A methionine on one helix of the Anaerolineae nucleoid-associated protein DCK95_05025 sits where both chains of our starting antibody Fv meet their target. The structures and effects that follow are computed predictions, none checked by experiment.

Target: MARGQKGLMDSENLMGQMREMQEHLKVAQKELEKEEISADVRGGAIKITFTGAQECKSVEIDPELLKTLDAAALEGLMMDVINKGLDRVRKHTMKKLGPISGMGR

Starting Fv: VH: QVQLVQSGAEVKKPGASVKVSCKASGYTDDDSSTNWVRQAPGQGLEWIGVIFLERGFKWLDQKFKDRVTITVDKSTSTAYMELSSLRSEDTAVYYCARDSEDVIGWAYWGQGTLVTVSS VL: EIVLTQSPATLSLSPGERATLSCRASESLGLFGMEALNWFQQKPGQPPKLLIHAASTLESGVPSRFSGSGSGTDFTLTISSLEPEDFAVYFCQQQASFPPTFGGGTKVEIK

Modelled complex:
Amino acid sequence: MARGQKGLMDSENLMGQMREMQEHLKVAQKELEKEEISADVRGGAIKITFTGAQECKSVEIDPELLKTLDAAALEGLMMDVINKGLDRVRKHTMKKLGPISGMGR
Amino acid sequence: QVQLVQSGAEVKKPGASVKVSCKASGYTDDDSSTNWVRQAPGQGLEWIGVIFLERGFKWLDQKFKDRVTITVDKSTSTAYMELSSLRSEDTAVYYCARDSEDVIGWAYWGQGTLVTVSS
Amino acid sequence: EIVLTQSPATLSLSPGERATLSCRASESLGLFGMEALNWFQQKPGQPPKLLIHAASTLESGVPSRFSGSGSGTDFTLTISSLEPEDFAVYFCQQQASFPPTFGGGTKVEIK
Repeated sequence: MARGQKGLMDSENLMGQMREMQEHLKVAQKELEKEEISADVRGGAIKITFTGAQECKSVEIDPELLKTLDAAALEGLMMDVINKGLDRVRKHTMKKLGPISGMGR
Repeated sequence: QVQLVQSGAEVKKPGASVKVSCKASGYTDDDSSTNWVRQAPGQGLEWIGVIFLERGFKWLDQKFKDRVTITVDKSTSTAYMELSSLRSEDTAVYYCARDSEDVIGWAYWGQGTLVTVSS
Repeated sequence: EIVLTQSPATLSLSPGERATLSCRASESLGLFGMEALNWFQQKPGQPPKLLIHAASTLESGVPSRFSGSGSGTDFTLTISSLEPEDFAVYFCQQQASFPPTFGGGTKVEIK
């Protein structure tokens, strides 16, 4: 247990922390990939849902709103809701993984 | 909307321990984390540690690792921070802080708990 | 750990003037296509109040005279025209890596 053992214990403690971090990251990554993150515009009349893996799962458009739009208006609203949804996915990813991922840089 | 309510101010002697509570009300987000920060009089902010609520993963600043314990009671939505072997340098306001669903930064802060360590 | 250096330490200004506060990081704060840099305001006896997250995103309820900019290692908080309630201490904070760290603060005070 002598003088060199404190250095070994510090090294083993670091490896233990790294293993816990890696396990937490693995679990968090898998959970994130299954989570659904939604965004909407026009009070919910257009809603898009992404997974945390940035896969689009659904797009919902209120038929009554659609009757009032030409293609240019719809294109603008779709661009807005898609970008809003992708922004929410990035923010959620940062919250779940960010500081832990930064440690491995 | 989340509100964080902390336990009241404490006066302690050197060598004692203090346990500060942080109860969340309104909305509970299992994907969030609770951070503990302190601020000595007239000083900046010093991070103590974090606990992630869903799995209990913790990371403690090395400065505090041997003296601090962070826990959570999910049934009461209450996080705890216990600091042992108190010294006069531990006199500070202790805060809990949490992120929100749509915000990366810590949007929710407890009111602070003044811990005074004096003989 | 990532060191945040704020300048100036004190900024003495009058109401109506523009305040420009600097925060410099020892490492890049870019992560997942965002800048993991936040700005807080703190008044005596109060907890910090989040003003800006992700370098430039203004928090709900924060007046539009506040803005944030920058990327990588250099960040700026701007108050376009100081109001009496804006005289406070301002901190930057990074969340790009554990441990999260804070700048030393910039005190904005009445000239």

That methionine is Met94. The site around it includes the basic Arg88, Lys91, Lys95 and Lys96, a nonpolar stretch through Pro99 and Ile100, and another helix bearing His24. Numbering is sequential along each chain. Binder residues are always marked heavy or light, and unmarked residues are the target's.

With heavy Arg55Thr and light Met34Leu, the predicted association with the target improves. Heavy Thr55 keeps the arginine's contact with Val27 and adds a hydrogen bond to His24. Light Leu34 lies against Arg90, Lys91 and Met94, as the methionine did, while light Thr57 gains a hydrogen bond to Lys91. Either swap could be responsible, and this variant becomes the current lead.

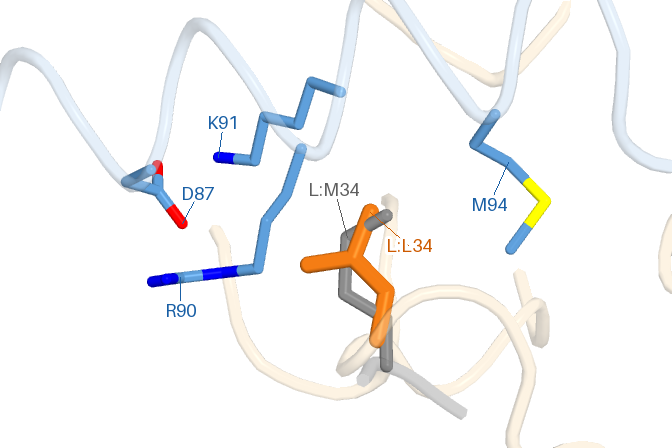
Light Met34Leu, old side chain gray and new orange, with the target's Asp87, Arg90, Lys91 and Met94 in blue. These views use one predicted model apiece and draw its polar contacts as dashes; the text goes by what most predictions agree on, which may be fewer bonds.

In the heavy Glu54Tyr and light Ala96Val variant, the modelled hold on the target is stronger. The glutamate sat near the similarly charged Glu31, whereas tyrosine rests on His24, Val27 and Ala28. Light position 96 only grazes the target either way. Trading repulsion for packing is a plausible explanation, though it is not isolated, and both swaps are kept.

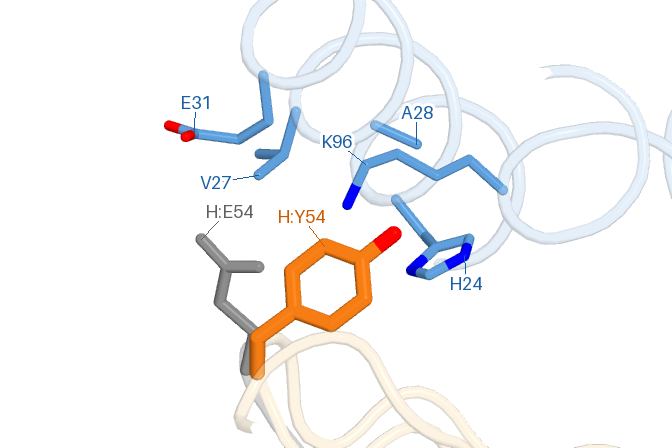
Heavy Glu54Tyr beside His24, Val27, Ala28, Glu31 and Lys96.

Heavy Asp102Asn with light Ala36Val is compared with the current lead, and its predicted binding is equivalent. Neutral asparagine still touches Arg88 but gives up the salt bridge to it and a hydrogen bond to His92. Light Val36 stays against Met94. The contacts do not explain why these losses are tolerated, and neither swap is kept.

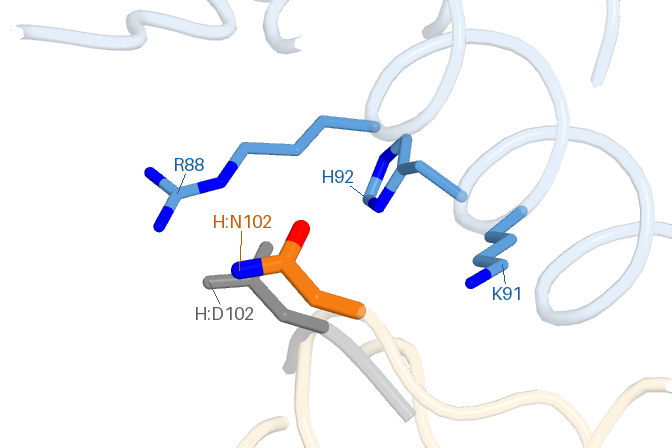
Heavy Asp102Asn with Arg88, Lys91 and His92.

The next step, heavy Phe52Tyr, heavy Ile104Val and light Phe98Leu, is a computed improvement on the current lead. Heavy Tyr52 keeps His24 and now reaches Ile100, which light Leu98 releases while retaining Met103 and the backbone hydrogen bond with Pro99. Heavy Val104 still meets Lys91 and Met94. The chains may share this nonpolar surface more comfortably, and all three swaps carry forward.

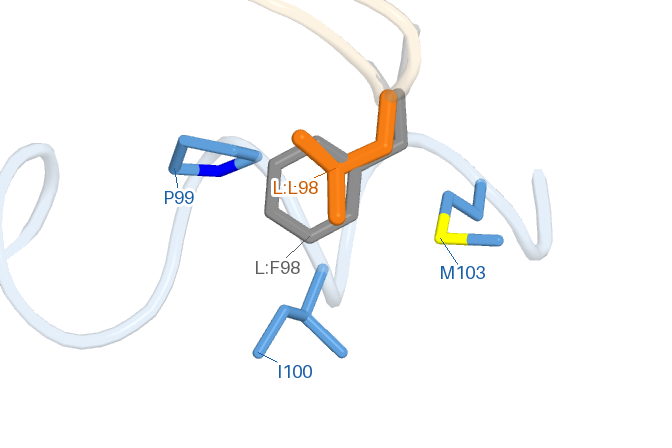
Light Phe98Leu with Pro99, Ile100 and Met103.

With heavy Asp29Phe and light Gln95Glu, the predicted association seems to hold. In this background, heavy position 29 has no lasting target contact with either side chain, and light position 95 only brushes the surface around Met94 and Pro99. Such marginal positions probably matter little, and the lead stands.

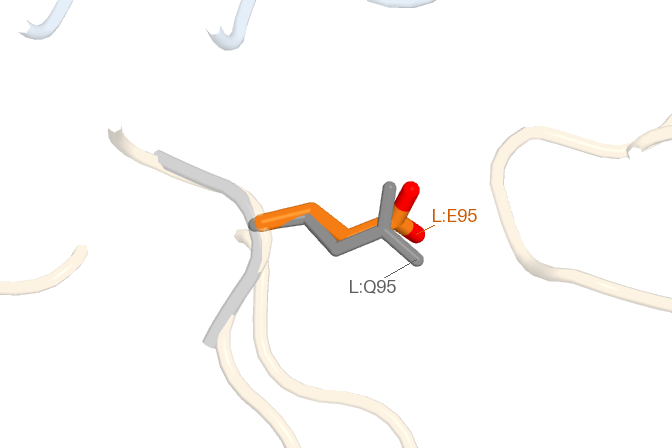
Light Gln95Glu, with no target residue near enough to draw.

In the heavy Asp31Trp and light Gly33Asp variant, the expected hold is unchanged. Tryptophan exchanges a salt bridge to Lys96 for broad contact with His24, Val27, Ala28, Glu31 and Lys96, while light position 33 remains at the fringe of Arg90. The added packing may merely repay the lost charge pair. Neither swap is adopted.

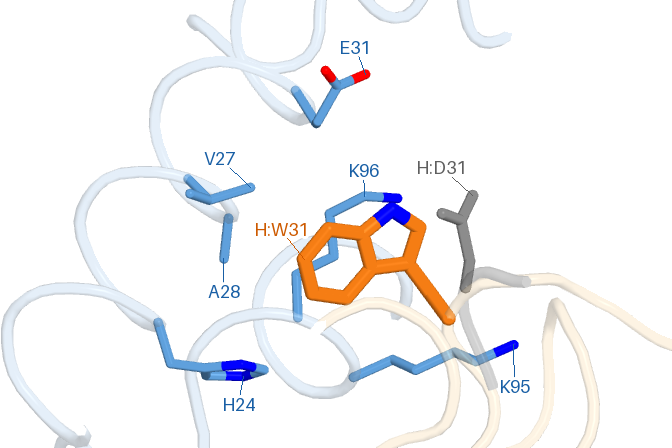
Heavy Asp31Trp among His24, Val27, Ala28, Glu31, Lys95 and Lys96.

Set against the current lead, heavy Tyr54Phe with heavy Asp99Thr is predicted to bind worse. Phenylalanine covers His24, Val27 and Ala28 as tyrosine does, but threonine nearly loses the aspartate's contact with Lys95. Removing a negative charge beside that lysine may be costly, as may losing the ring hydroxyl. Both swaps are dropped.

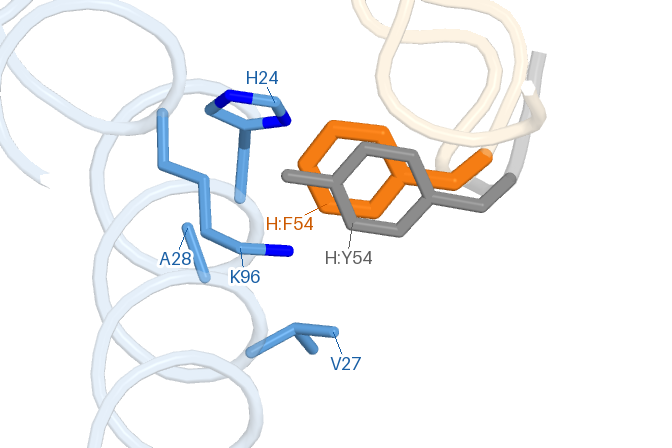
Heavy Tyr54Phe with His24, Val27, Ala28 and Lys96.

Heavy Tyr54Pro with heavy Asp99Glu is a computed regression, so the lead stays. Glutamate preserves both the charge and the Lys95 contact, but proline makes no sustained contact where tyrosine covered His24, Val27 and Ala28. Uncovering that patch seems the likelier cause.

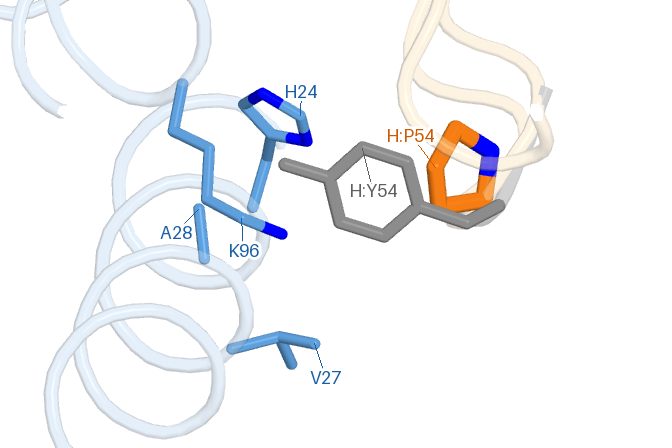
Heavy Tyr54Pro with His24, Val27, Ala28 and Lys96.

With heavy Phe57Arg and light Ser28Gln, the modelled association deteriorates sharply. Phenylalanine lies against Glu20, Met21, His24 and Ile100, spanning both helices. Arginine forms a salt bridge with Glu20 and touches Glu23 and His24, but leaves Met21 and Ile100. Light Gln28 keeps the backbone hydrogen bond to Arg105. A new charge pair apparently cannot replace the ring's nonpolar packing, and the variant is set aside.

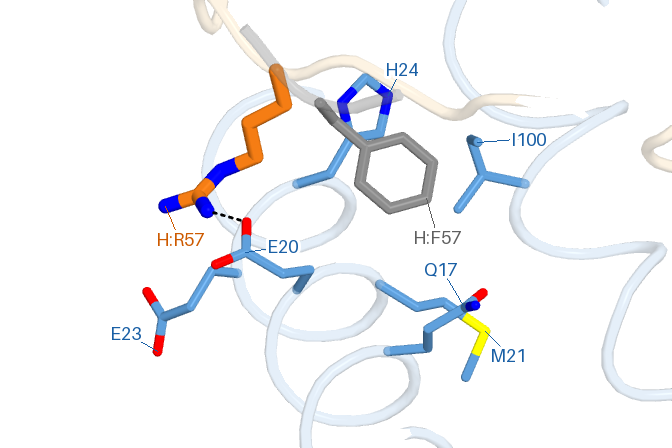
Heavy Phe57Arg among Gln17, Glu20, Met21, Glu23, His24 and Ile100.

In the heavy Tyr54Trp and light Ala36Arg variant, the predicted hold is far weaker. Tryptophan keeps the tyrosine's partners and adds Glu31 and Lys96, and light Arg36 still touches Met94. Crowding a long cation against methionine on an already basic helix is a reasonable suspect, although the larger ring may also fit poorly. Neither swap survives.

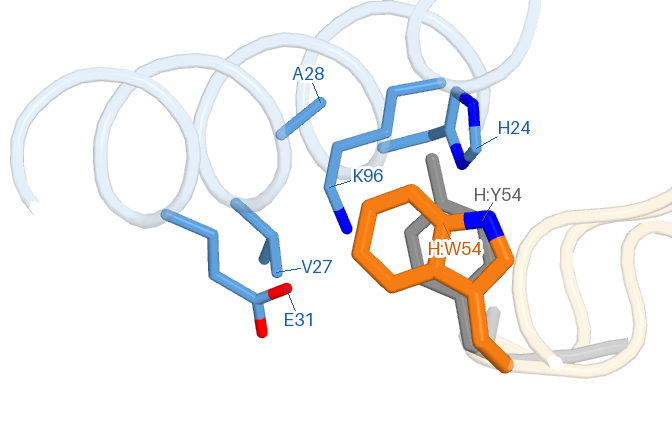
Heavy Tyr54Trp with His24, Val27, Ala28, Glu31 and Lys96.

Light Leu31Gln, light Ala36Ile and light Val96Ala together give worse computed binding than the current lead. Light Gln31 keeps Met94 but loses Gly98, light Ile36 remains on Met94, and light Ala96 scarcely reaches Arg105, which the valine contacts in this lead. Poorer nonpolar coverage may account for the decline, and the swaps are discarded.

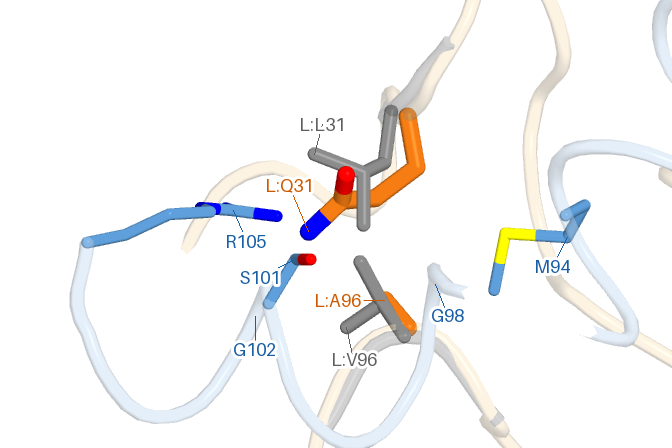
Light Leu31Gln and light Val96Ala with Met94, Gly98, Ser101, Gly102 and Arg105.

The step with heavy Ser100Asn and light Ser97Lys brings no predicted change. Heavy position 100 bonds to Lys95 through its backbone, which either residue can supply. Light Lys97 keeps Gly102 and extends to Met103 without evident benefit, so the lead is retained.

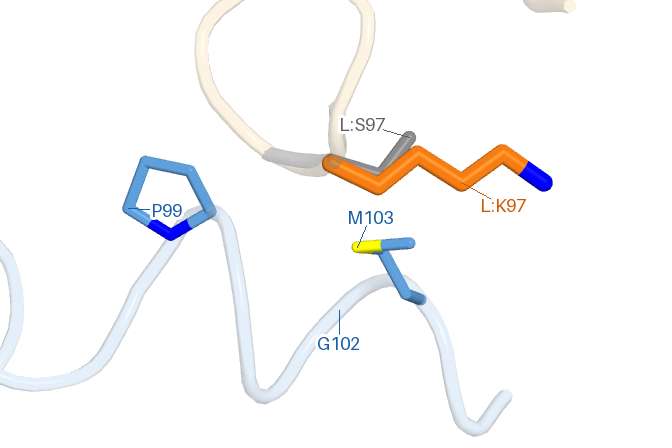
Light Ser97Lys with Pro99, Gly102 and Met103.

With heavy Trp106Phe, light Ala36Ile and light Thr57Glu, the association is expected to deteriorate. Light Glu57 replaces a hydrogen bond to Lys91 with a salt bridge, but also approaches the acidic Asp87. Light Ile36 still meets Met94, and heavy position 106 has no persistent target contact either way. Repulsion, crowding or altered packing within the Fv could each contribute, and nothing is carried forward.

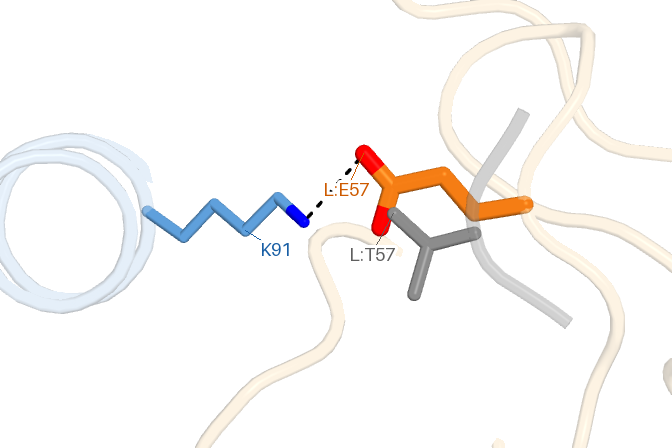
Light Thr57Glu beside Lys91.

In the light Gly30Leu, light Ala36Ile and light Leu98Phe variant, the modelled hold is weaker. Light Phe98 regains Ile100 but loses the backbone hydrogen bond with Pro99, although phenylalanine made that bond in the starting design. Light position 30 still only skims Arg105. Light Ile36, again on Met94, recurs in weaker variants, which suggests excess bulk without proving it. The lead is unchanged.

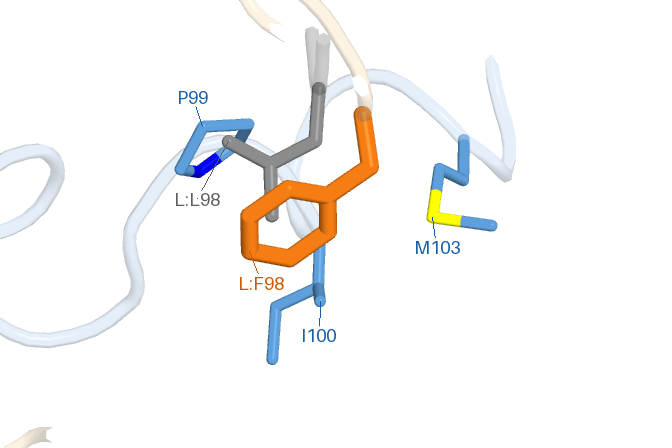
Light Leu98Phe with Pro99, Ile100 and Met103.

Weighed against the current lead, heavy Asp99Tyr with light Leu34Tyr has worse predicted binding. Heavy Tyr99 adds Met94 and Gly98 but removes the charge beside Lys95, and heavy Ser100 loses its backbone bond to that lysine. Light Tyr34 keeps Arg90 while letting go of Lys91 and Met94. Either ring may be too large for its place, and neither is kept.

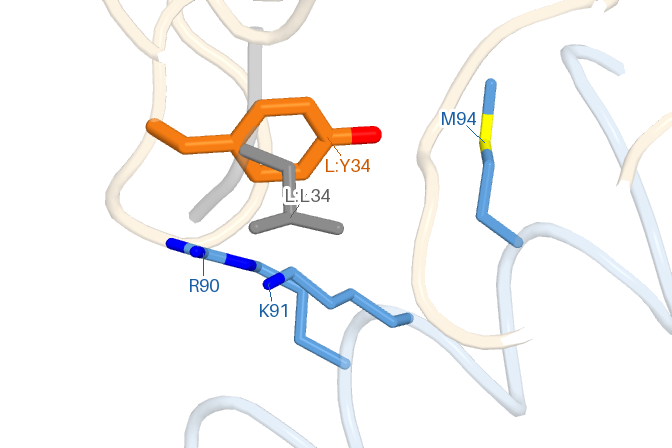
Light Leu34Tyr with Arg90, Lys91 and Met94.

The best design is therefore the one from the fourth step, with Phe52Tyr, Glu54Tyr, Arg55Thr and Ile104Val in the heavy chain and Met34Leu, Ala96Val and Phe98Leu in the light. It is predicted to bind far better than the start, with moderate confidence in the modelled interface.

Final Fv: VH: QVQLVQSGAEVKKPGASVKVSCKASGYTDDDSSTNWVRQAPGQGLEWIGVIYLYTGFKWLDQKFKDRVTITVDKSTSTAYMELSSLRSEDTAVYYCARDSEDVVGWAYWGQGTLVTVSS VL: EIVLTQSPATLSLSPGERATLSCRASESLGLFGLEALNWFQQKPGQPPKLLIHAASTLESGVPSRFSGSGSGTDFTLTISSLEPEDFAVYFCQQQVSLPPTFGGGTKVEIK

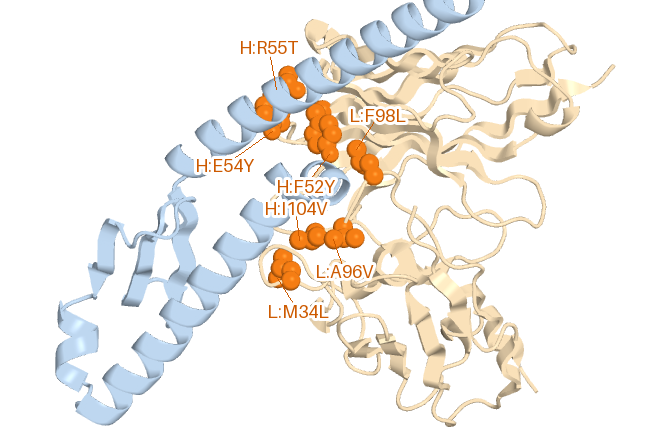
The whole final complex, target pale blue and binder pale orange, with side chains that differ from the start as orange spheres.

The predictions favor aromatic cover around His24, supplied by heavy Tyr52, heavy Tyr54 and heavy Phe57, with heavy Thr55 adding a hydrogen bond. Around Met94 they favor nonpolar side chains: light Leu31, light Phe32, light Leu34, heavy Val104 and a small residue at light position 36. Light Leu98 suits Pro99 and Met103. Heavy Asp99 appears worth keeping beside Lys95, whereas the salt bridges of heavy Asp31 and heavy Asp102 look replaceable.

Because the swaps came in groups, the warnings are inferences. The predictions disfavor arginine at heavy position 57, proline or an acid at heavy position 54, isoleucine or arginine at light position 36, and tyrosine at light position 34. Above all, they favor preserving the close nonpolar fit across both helices over adding a charge pair or a larger side chain.